The target was an oxidoreductase from Streptomycetaceae, possibly a single domain of it, and the binder was a nanobody.

Target sequence: MDHVACRGGENFLKVWSHSGGRDSVDCYANRGRTNFGGWWVDRISTGNNDLIYYDENGDSVKIERWHDITFPNRPPKVSTIEIL

Starting nanobody: QVQLVESGGGLVQAGGSLRLSCAASGRTSSDRWMGWFRQAQGKEREFVATIYWSYGRPYYTNSVKGRFTISRDDATNTVYLQMNSLKPEDTAIYYCAAVESRVIIILNRAESYDYWGQGTQVTVSS

In silico complex, binder last:
């Protein structure tokens, strides 16, 4: 799993998150998993990737490729992400 | 409708092994999750393992990682749970569960699964 520059592709997994008043947008490609650091996730665009995220409540949540999901009220606090 | 039938439960000594099977019949797709939950007496049903059928990708609860292996056989439409190094705390009724893929699934929650078997008892003696 690679952390990549967000410009140049709708195919990437794209994650909008925040922590301590800071915002971040991160893009990922290729199969694998990585620590996400427990940031609050506001939006996910899966692109050409089936995603599992692991939240700090202990849930493992699958989101299908080619979907754009927004979390307006109760963003999950995400410890780990994985591209299948 | 999908029907799930578990087998392979029984009595085993601590440190022993068992292999559970769950055969699916009826209409299923390769785009599904199948797995195992267990329920010990007096406790709520808890997640053990699940597998995405298309790639055969497994996911486990932490307490069984390294001891249990979930696998599937496409030819027989069957999912297996190989349980090694069994402990008395693994004693429970083991249920097979399945769900067709959809946009979002919470994989470790029983509420996410639409189809259930009747369960098979696993008893691990000390």
């Amino acid at each position: 799993m690679d952390h990549v520059a967000c410009r140049g592709g709708e195919n990437f997994l794209k994650v909008w998150s925040h922590s301590g008043g800071r915002d971040s947008v991160d893009c990922y490609a290729n199969r694998g998993r990585t620590n996400f650091g427990g940031w609050w996730v506001d939006r996910i665009s899966t692109g050409n990737n089936d995603l599992i995220y692991y939240d700090e409540n202990g849930d493992s949540v699958k989101i299908e490729r080619w979907h754009d999901i927004t979390f307006p009220n109760r963003p999950p606090k995400v410890s780990t992400i994985e591209i299948l | 409708q999908v029907q799930l039938v578990e087998s392979g439960g029984g009595l085993v000594q601590a440190g022993g092994s068992l292999r559970l099977s769950c055969a699916a019949s009826g209409r299923t797709s390769s785009d599904r999750w199948m797995g195992w939950f267990r329920q010990a007496q007096g406790k709520e049903r808890e997640f053990v393992a699940t597998i995405y059928w298309s790639y055969g990708r497994p996911y486990y609860t932490n307490s069984v990682k390294g001891r249990f292996t979930i696998s599937r056989d496409d030819a027989t439409n069957t999912v297996y749970l190989q349980m090694n190094s069994l402990k008395p705390e693994d004693t429970a009724i083991y249920y097979c569960a399945a769900v067709e893929s959809r946009v979002i699934i919470i994989l470790n929650r029983a509420e996410s699964y639409d189809y259930w078997g009747q369960g098979t008892q696993v008893t691990v003696s000390s």

The site centred on the target's strand from G58 to I63, with the hydrophobic I52, I69 and L84 and the acidic D50, E64 and E82 around it. Numbering ran sequentially along each chain, without an antibody scheme. Every structure and binding outcome here was computed, not measured.

Trial 1 made R57→Q in the binder's CDR2, where the arginine formed a salt bridge with target E82, lay against L84 and sat near the like-charged R31. The variant ranked about level with the start, which remained the current lead. Glutamine only grazed E82 and L84, so losing an attraction and a repulsion together may have evened out.

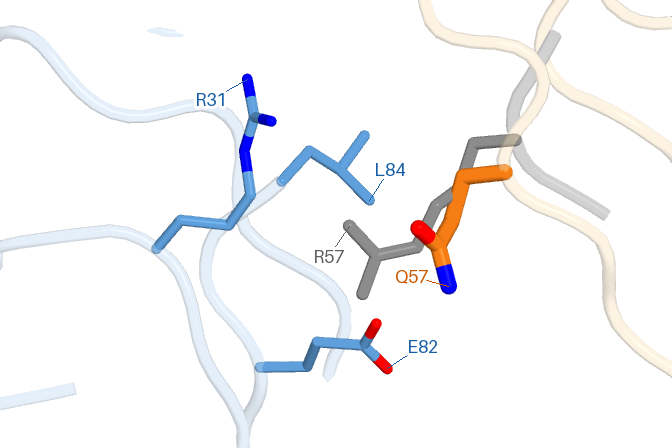
R57→Q beside target R31, E82 and L84, with the old side chain gray, the new one orange and target residues blue. Throughout, dashed lines are the polar contacts of just the one model drawn; the text follows the consensus of the predictions, so the two can differ.

Trial 2 combined Y59→P/I105→F/R109→Q. The tyrosine rested on target I52 and L84, while in CDR3 I105 paired backbones with target K62 and R109 formed a salt bridge with target D59. By the model, this variant was far less likely to bind. It had no reliable pose, and the substitutions could not be judged separately.

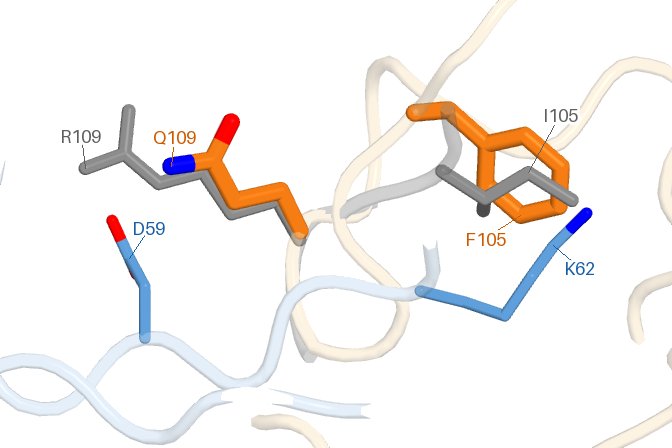
I105→F/R109→Q overlaid on the earlier pose, with target D59 and K62.

Trial 3 tested S101→M, replacing a CDR3 serine that hydrogen-bonded to target K62. The modelled interaction got much weaker. No dependable pose emerged, suggesting that this charged corner suited a small hydroxyl better than a long nonpolar chain.

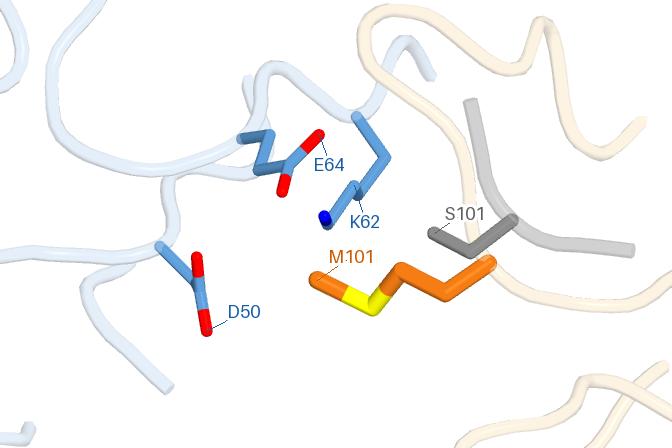
S101→M with target D50, K62 and E64.

Trial 4 made Y52→S at a CDR2 position with no steady target contact. It ranked higher and became the current lead. Serine made no steady contact either, but binder W33 moved from target K62 to I52, and binder Y55 settled on target D50. Binder D31 left the like-charged target E64, although binder R57 approached target R33. Removing the bulky ring may have let its neighbours sit better.

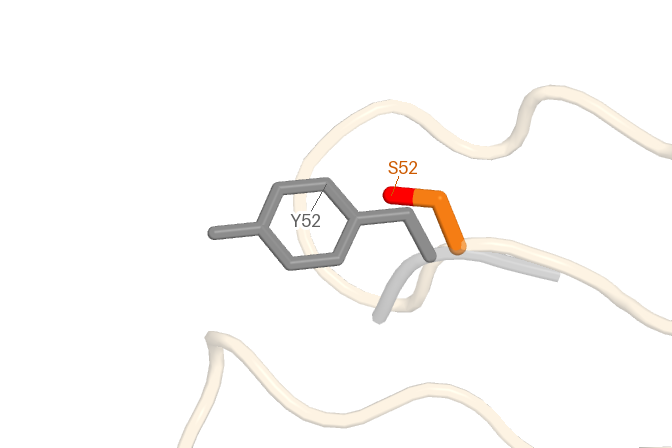
Y52→S, with no target residue close enough to draw.

Trial 5 tried V103→Y/L107→E/R109→H in CDR3. V103 and L107 made backbone hydrogen bonds with target E64 and S60, lying against H67 and K62 respectively, and R109 paired with target D59. The set was predicted to diminish binding sharply. The model could not place it confidently; disrupted strand pairing and a lost salt bridge were both plausible causes.

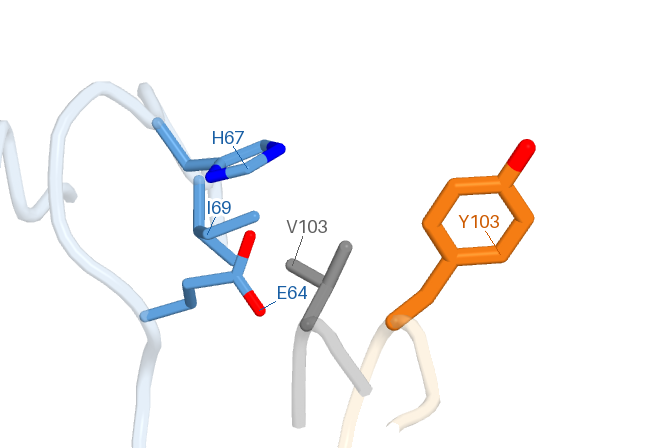
V103→Y overlaid on the earlier pose, with target E64, H67 and I69.

Trial 6 introduced W33→F/S54→R/R57→Q. W33, in CDR1, touched target I52 and L84, S54 had no steady partner, and R57 bridged to target E82, touching L84 near the positive R33. The modelled interaction got stronger, and all three were carried forward. F33 lay against target K62, Q57 touched L84, and R54 sat near the like-charged target R65. Hydrogen bonds from binder Y59 to target E82 and from binder R102 to target K62 disappeared. These contacts did not explain the gain, and no single substitution could be credited.

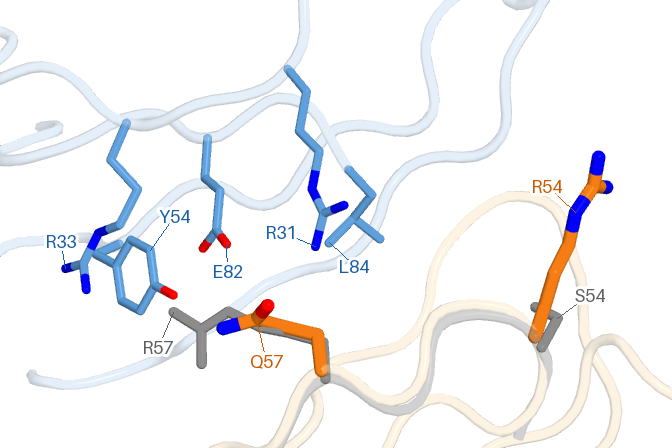
S54→R/R57→Q with target R31, R33, Y54, E82 and L84.

Trial 7 made Y55→G/S101→T/L107→A. Y55 hydrogen-bonded to target D50 and R65 and rested on D50 and L84; S101 bonded to target K62, and L107 paired with target S60. The variant ranked far lower. It lacked a trustworthy pose, perhaps because two large contacting side chains had been cut back.

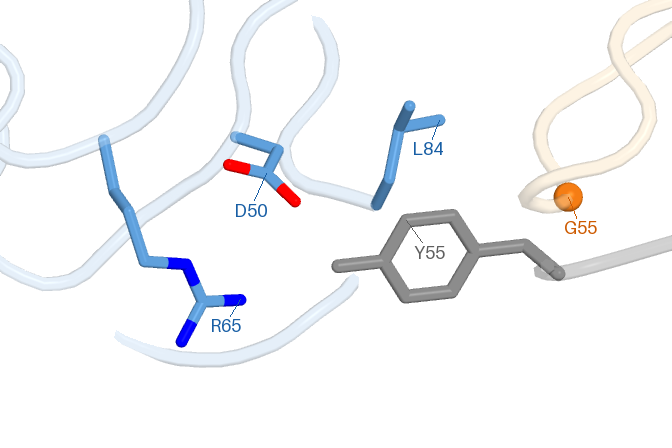
Y55→G with target D50, R65 and L84.

Trial 8 joined Y55→G/Q57→R/S101→R, altering the same tyrosine and serine along with the glutamine on target L84. Binding was much less likely, by the model. Again no pose was reliable. Arginine at 57 had been tolerated earlier, which pointed tentatively to the other two positions.

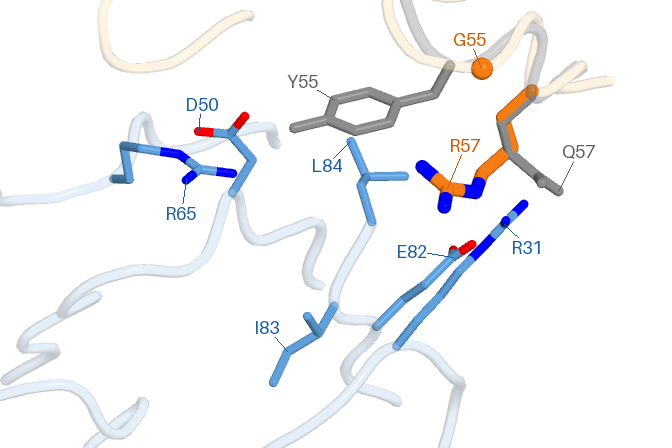
Y55→G/Q57→R overlaid on the earlier pose, with target R31, D50, R65, E82 and L84.

Trial 9 changed only the tyrosine that linked target D50 and R65, with Y55→M. This was predicted to diminish binding greatly. Methionine touched target R31 and L84 but made no hydrogen bonds, so hydrophobic bulk apparently could not replace a ring tipped with a hydroxyl.

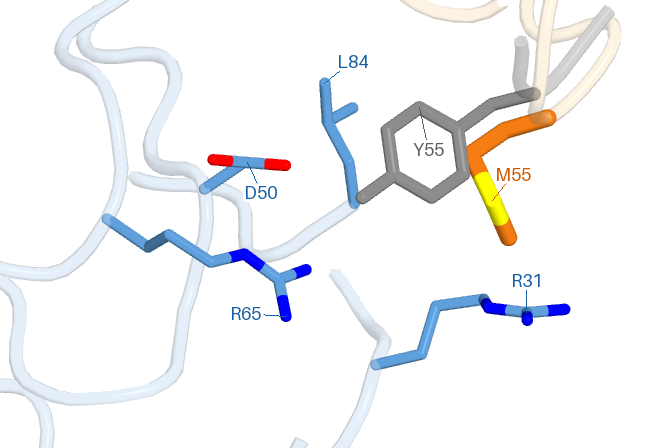
Y55→M with target R31, D50, R65 and L84.

Trial 10 tested Y59→W in CDR2, where the tyrosine now lay on target I52 and Y54. It was predicted to boost binding and became the current lead. Tryptophan kept that packing, reached target L84 and hydrogen-bonded to target Y54, while binder Q57 traded its L84 contact for a hydrogen bond to E82. The larger ring probably covered the hydrophobic patch more fully while supplying a polar group.

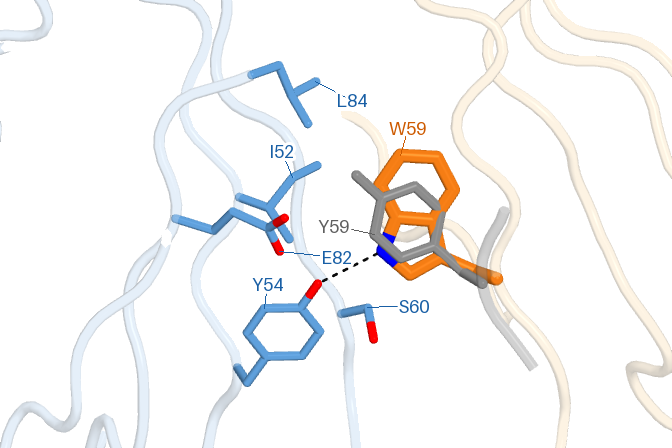
Y59→W with target I52, Y54, S60, E82 and L84.

Trial 11 combined D31→S/Y55→E/L107→G. D31, in CDR1, sat near the like-charged target D50 and E64, Y55 bonded to D50 and R65, and L107 paired with target S60. The modelled interaction became far weaker. No pose was dependable, though a glutamate facing D50 or a flexible glycine in the paired strand could each have been costly.

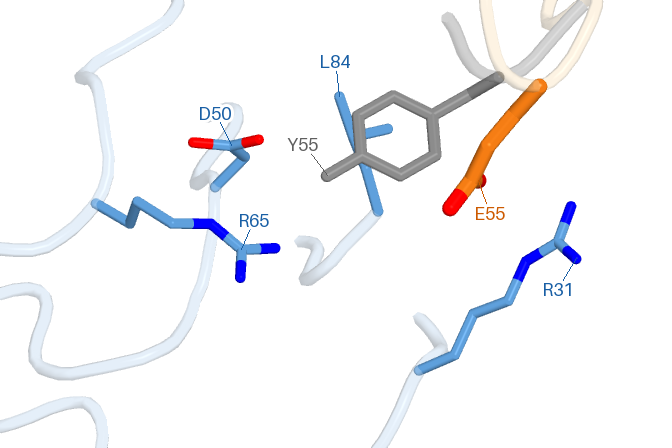
Y55→E overlaid on the earlier pose, with target R31, D50, R65 and L84.

Trial 12 made E100→L at a CDR3 position without a steady target partner. The ranking was essentially unchanged, and the current lead stayed. Leucine found no partner either, and binder D31 moving away from target E64 brought no evident benefit.

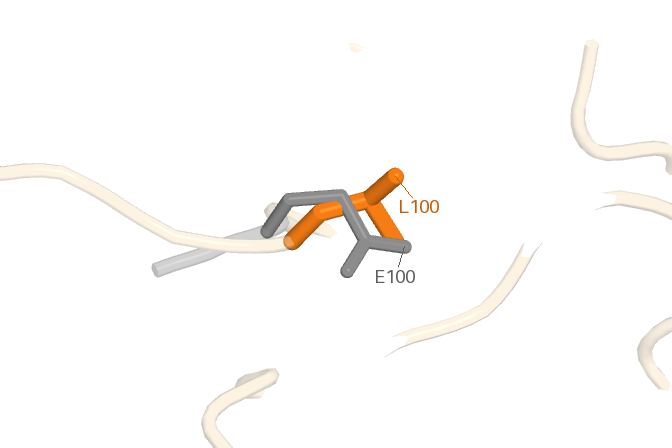
E100→L, with no target residue within drawing range.

Trial 13 tried D31→S/Q57→D/I105→F. D31 lay near target D50 and E64, Q57 bonded to target E82, and I105 paired backbones with target K62. This set ranked much lower. S31 had no steady contact, D57 formed a salt bridge with target R31, and F105 kept the pairing and leaned on K62. Binder I104 shifted from target I69 to V61 and I63, and binder N108 traded its hydrogen bond with target D59 for one with the G58 backbone. A displaced CDR3 may have outweighed the new contacts.

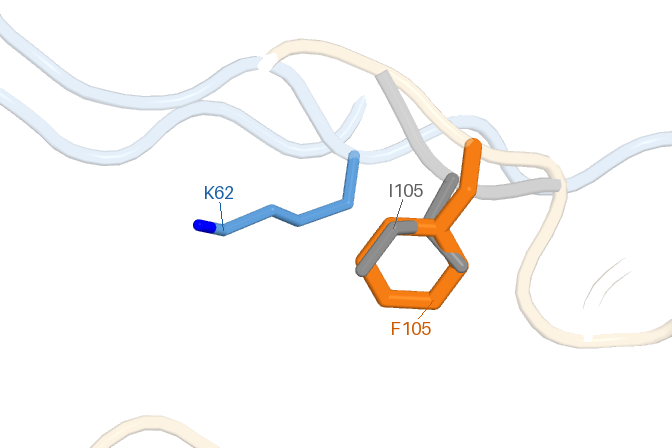
I105→F with target K62.

Trial 14 replaced the ring resting on target K62, with F33→T. By the model, the variant was far less likely to bind. Threonine hydrogen-bonded to K62, but binder Y55, Q57 and S101 lost their hydrogen bonds to target D50, E82 and E64, respectively. An aromatic ring here, whether tryptophan or phenylalanine, may have braced the surrounding loops.

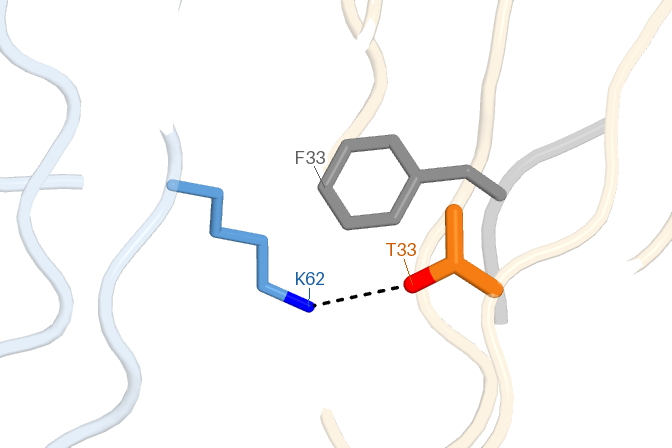
F33→T with target K62.

Trial 15 made N108→E in CDR3, where asparagine hydrogen-bonded to target D59 and the backbone of S60. Predicted binding diminished steeply. The variant could not be placed with confidence, probably because a hydrogen-bond donor had become a negative charge beside an aspartate.

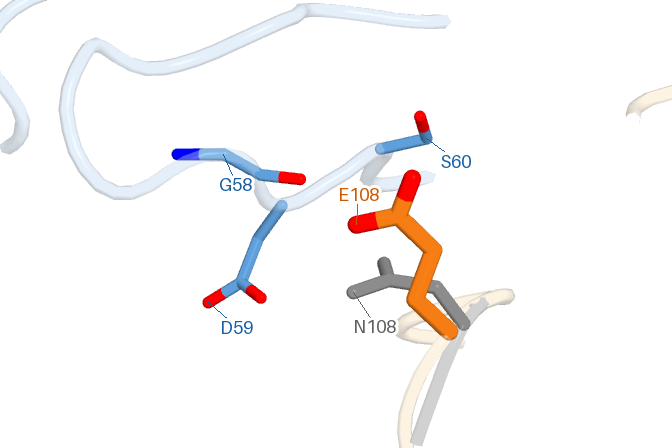
N108→E overlaid on the earlier pose, with target G58, D59 and S60.

Trial 16 tested I105→E at the residue whose backbone paired with target K62. The modelled interaction weakened greatly. The pairing survived, glutamate lay along K62 and binder R102 gained a backbone hydrogen bond to it, while binder S101 lost its bond to target E64. The contacts explained little, although β-branched isoleucine may have held the strand shape better than either glutamate or phenylalanine.

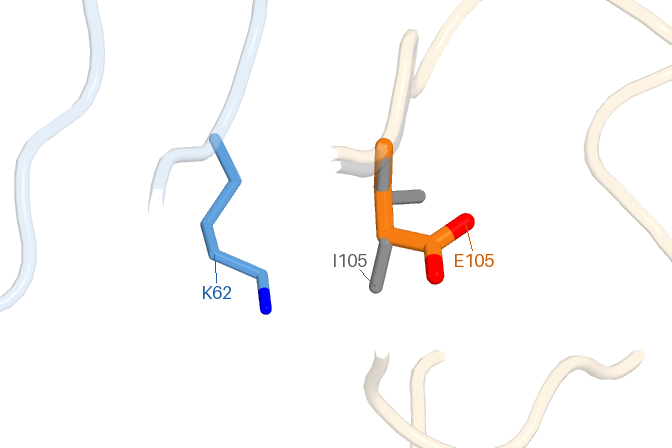
I105→E with target K62.

Trial 17 combined Q57→S/N108→Y/R109→E. Q57 bonded to target E82, while N108 and R109 both engaged target D59. The variant ranked far below the current lead. It gave no reliable pose; reversing the charge opposite D59 was a plausible cause, but was not tested alone.

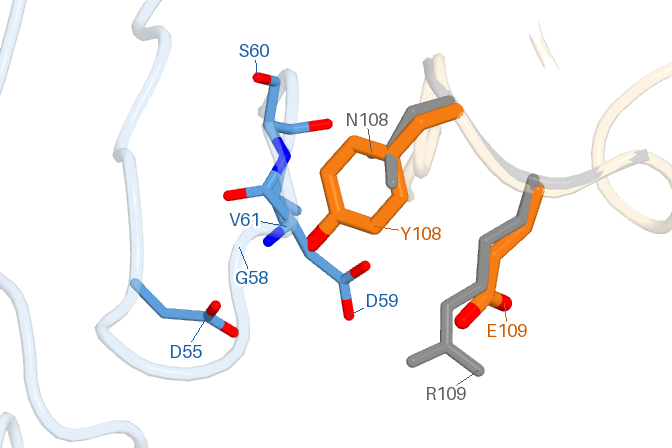
N108→Y/R109→E overlaid on the earlier pose, with target D55, G58, D59, S60 and V61.

The best design overall came from trial 10 and carried W33→F/Y52→S/S54→R/R57→Q/Y59→W. It ranked far higher than the start and had a confidently predicted interface.

Final nanobody: QVQLVESGGGLVQAGGSLRLSCAASGRTSSDRFMGWFRQAQGKEREFVATISWRYGQPWYTNSVKGRFTISRDDATNTVYLQMNSLKPEDTAIYYCAAVESRVIIILNRAESYDYWGQGTQVTVSS

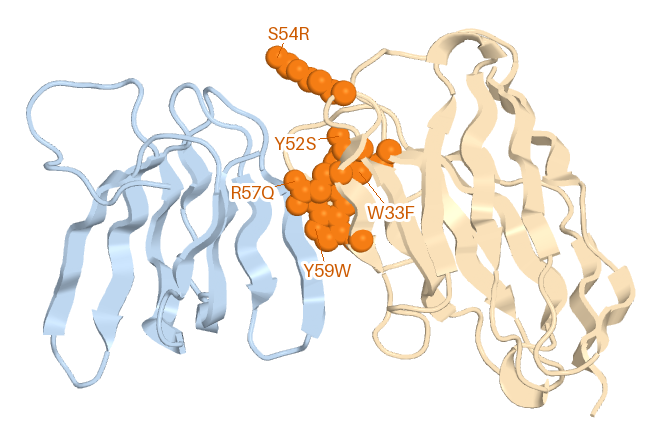
The final complex, with the target pale blue, the binder pale orange and side chains that differ from the start as orange spheres.

The predictions favored a CDR3 that ran alongside the target's strand, with binder V103, I105 and L107 pairing backbones with target E64, K62 and S60, and binder I104 and I106 covering target I69 and V61. They favored a small hydroxyl at binder 101, and a neutral amide at 108 followed by arginine opposite target D59, though the arginine was never changed alone. Elsewhere on the binder, they favored an aromatic ring at 33, a small residue at 52, tyrosine at 55 for target D50 and R65, and tryptophan at 59 over target I52, Y54 and L84. Binder position 57 accepted arginine or glutamine, and 100 accepted glutamate or leucine. The changes to avoid, by the model, were glutamate at 105 or 108, a long side chain at 101, and loss of the ring at 33 or 55.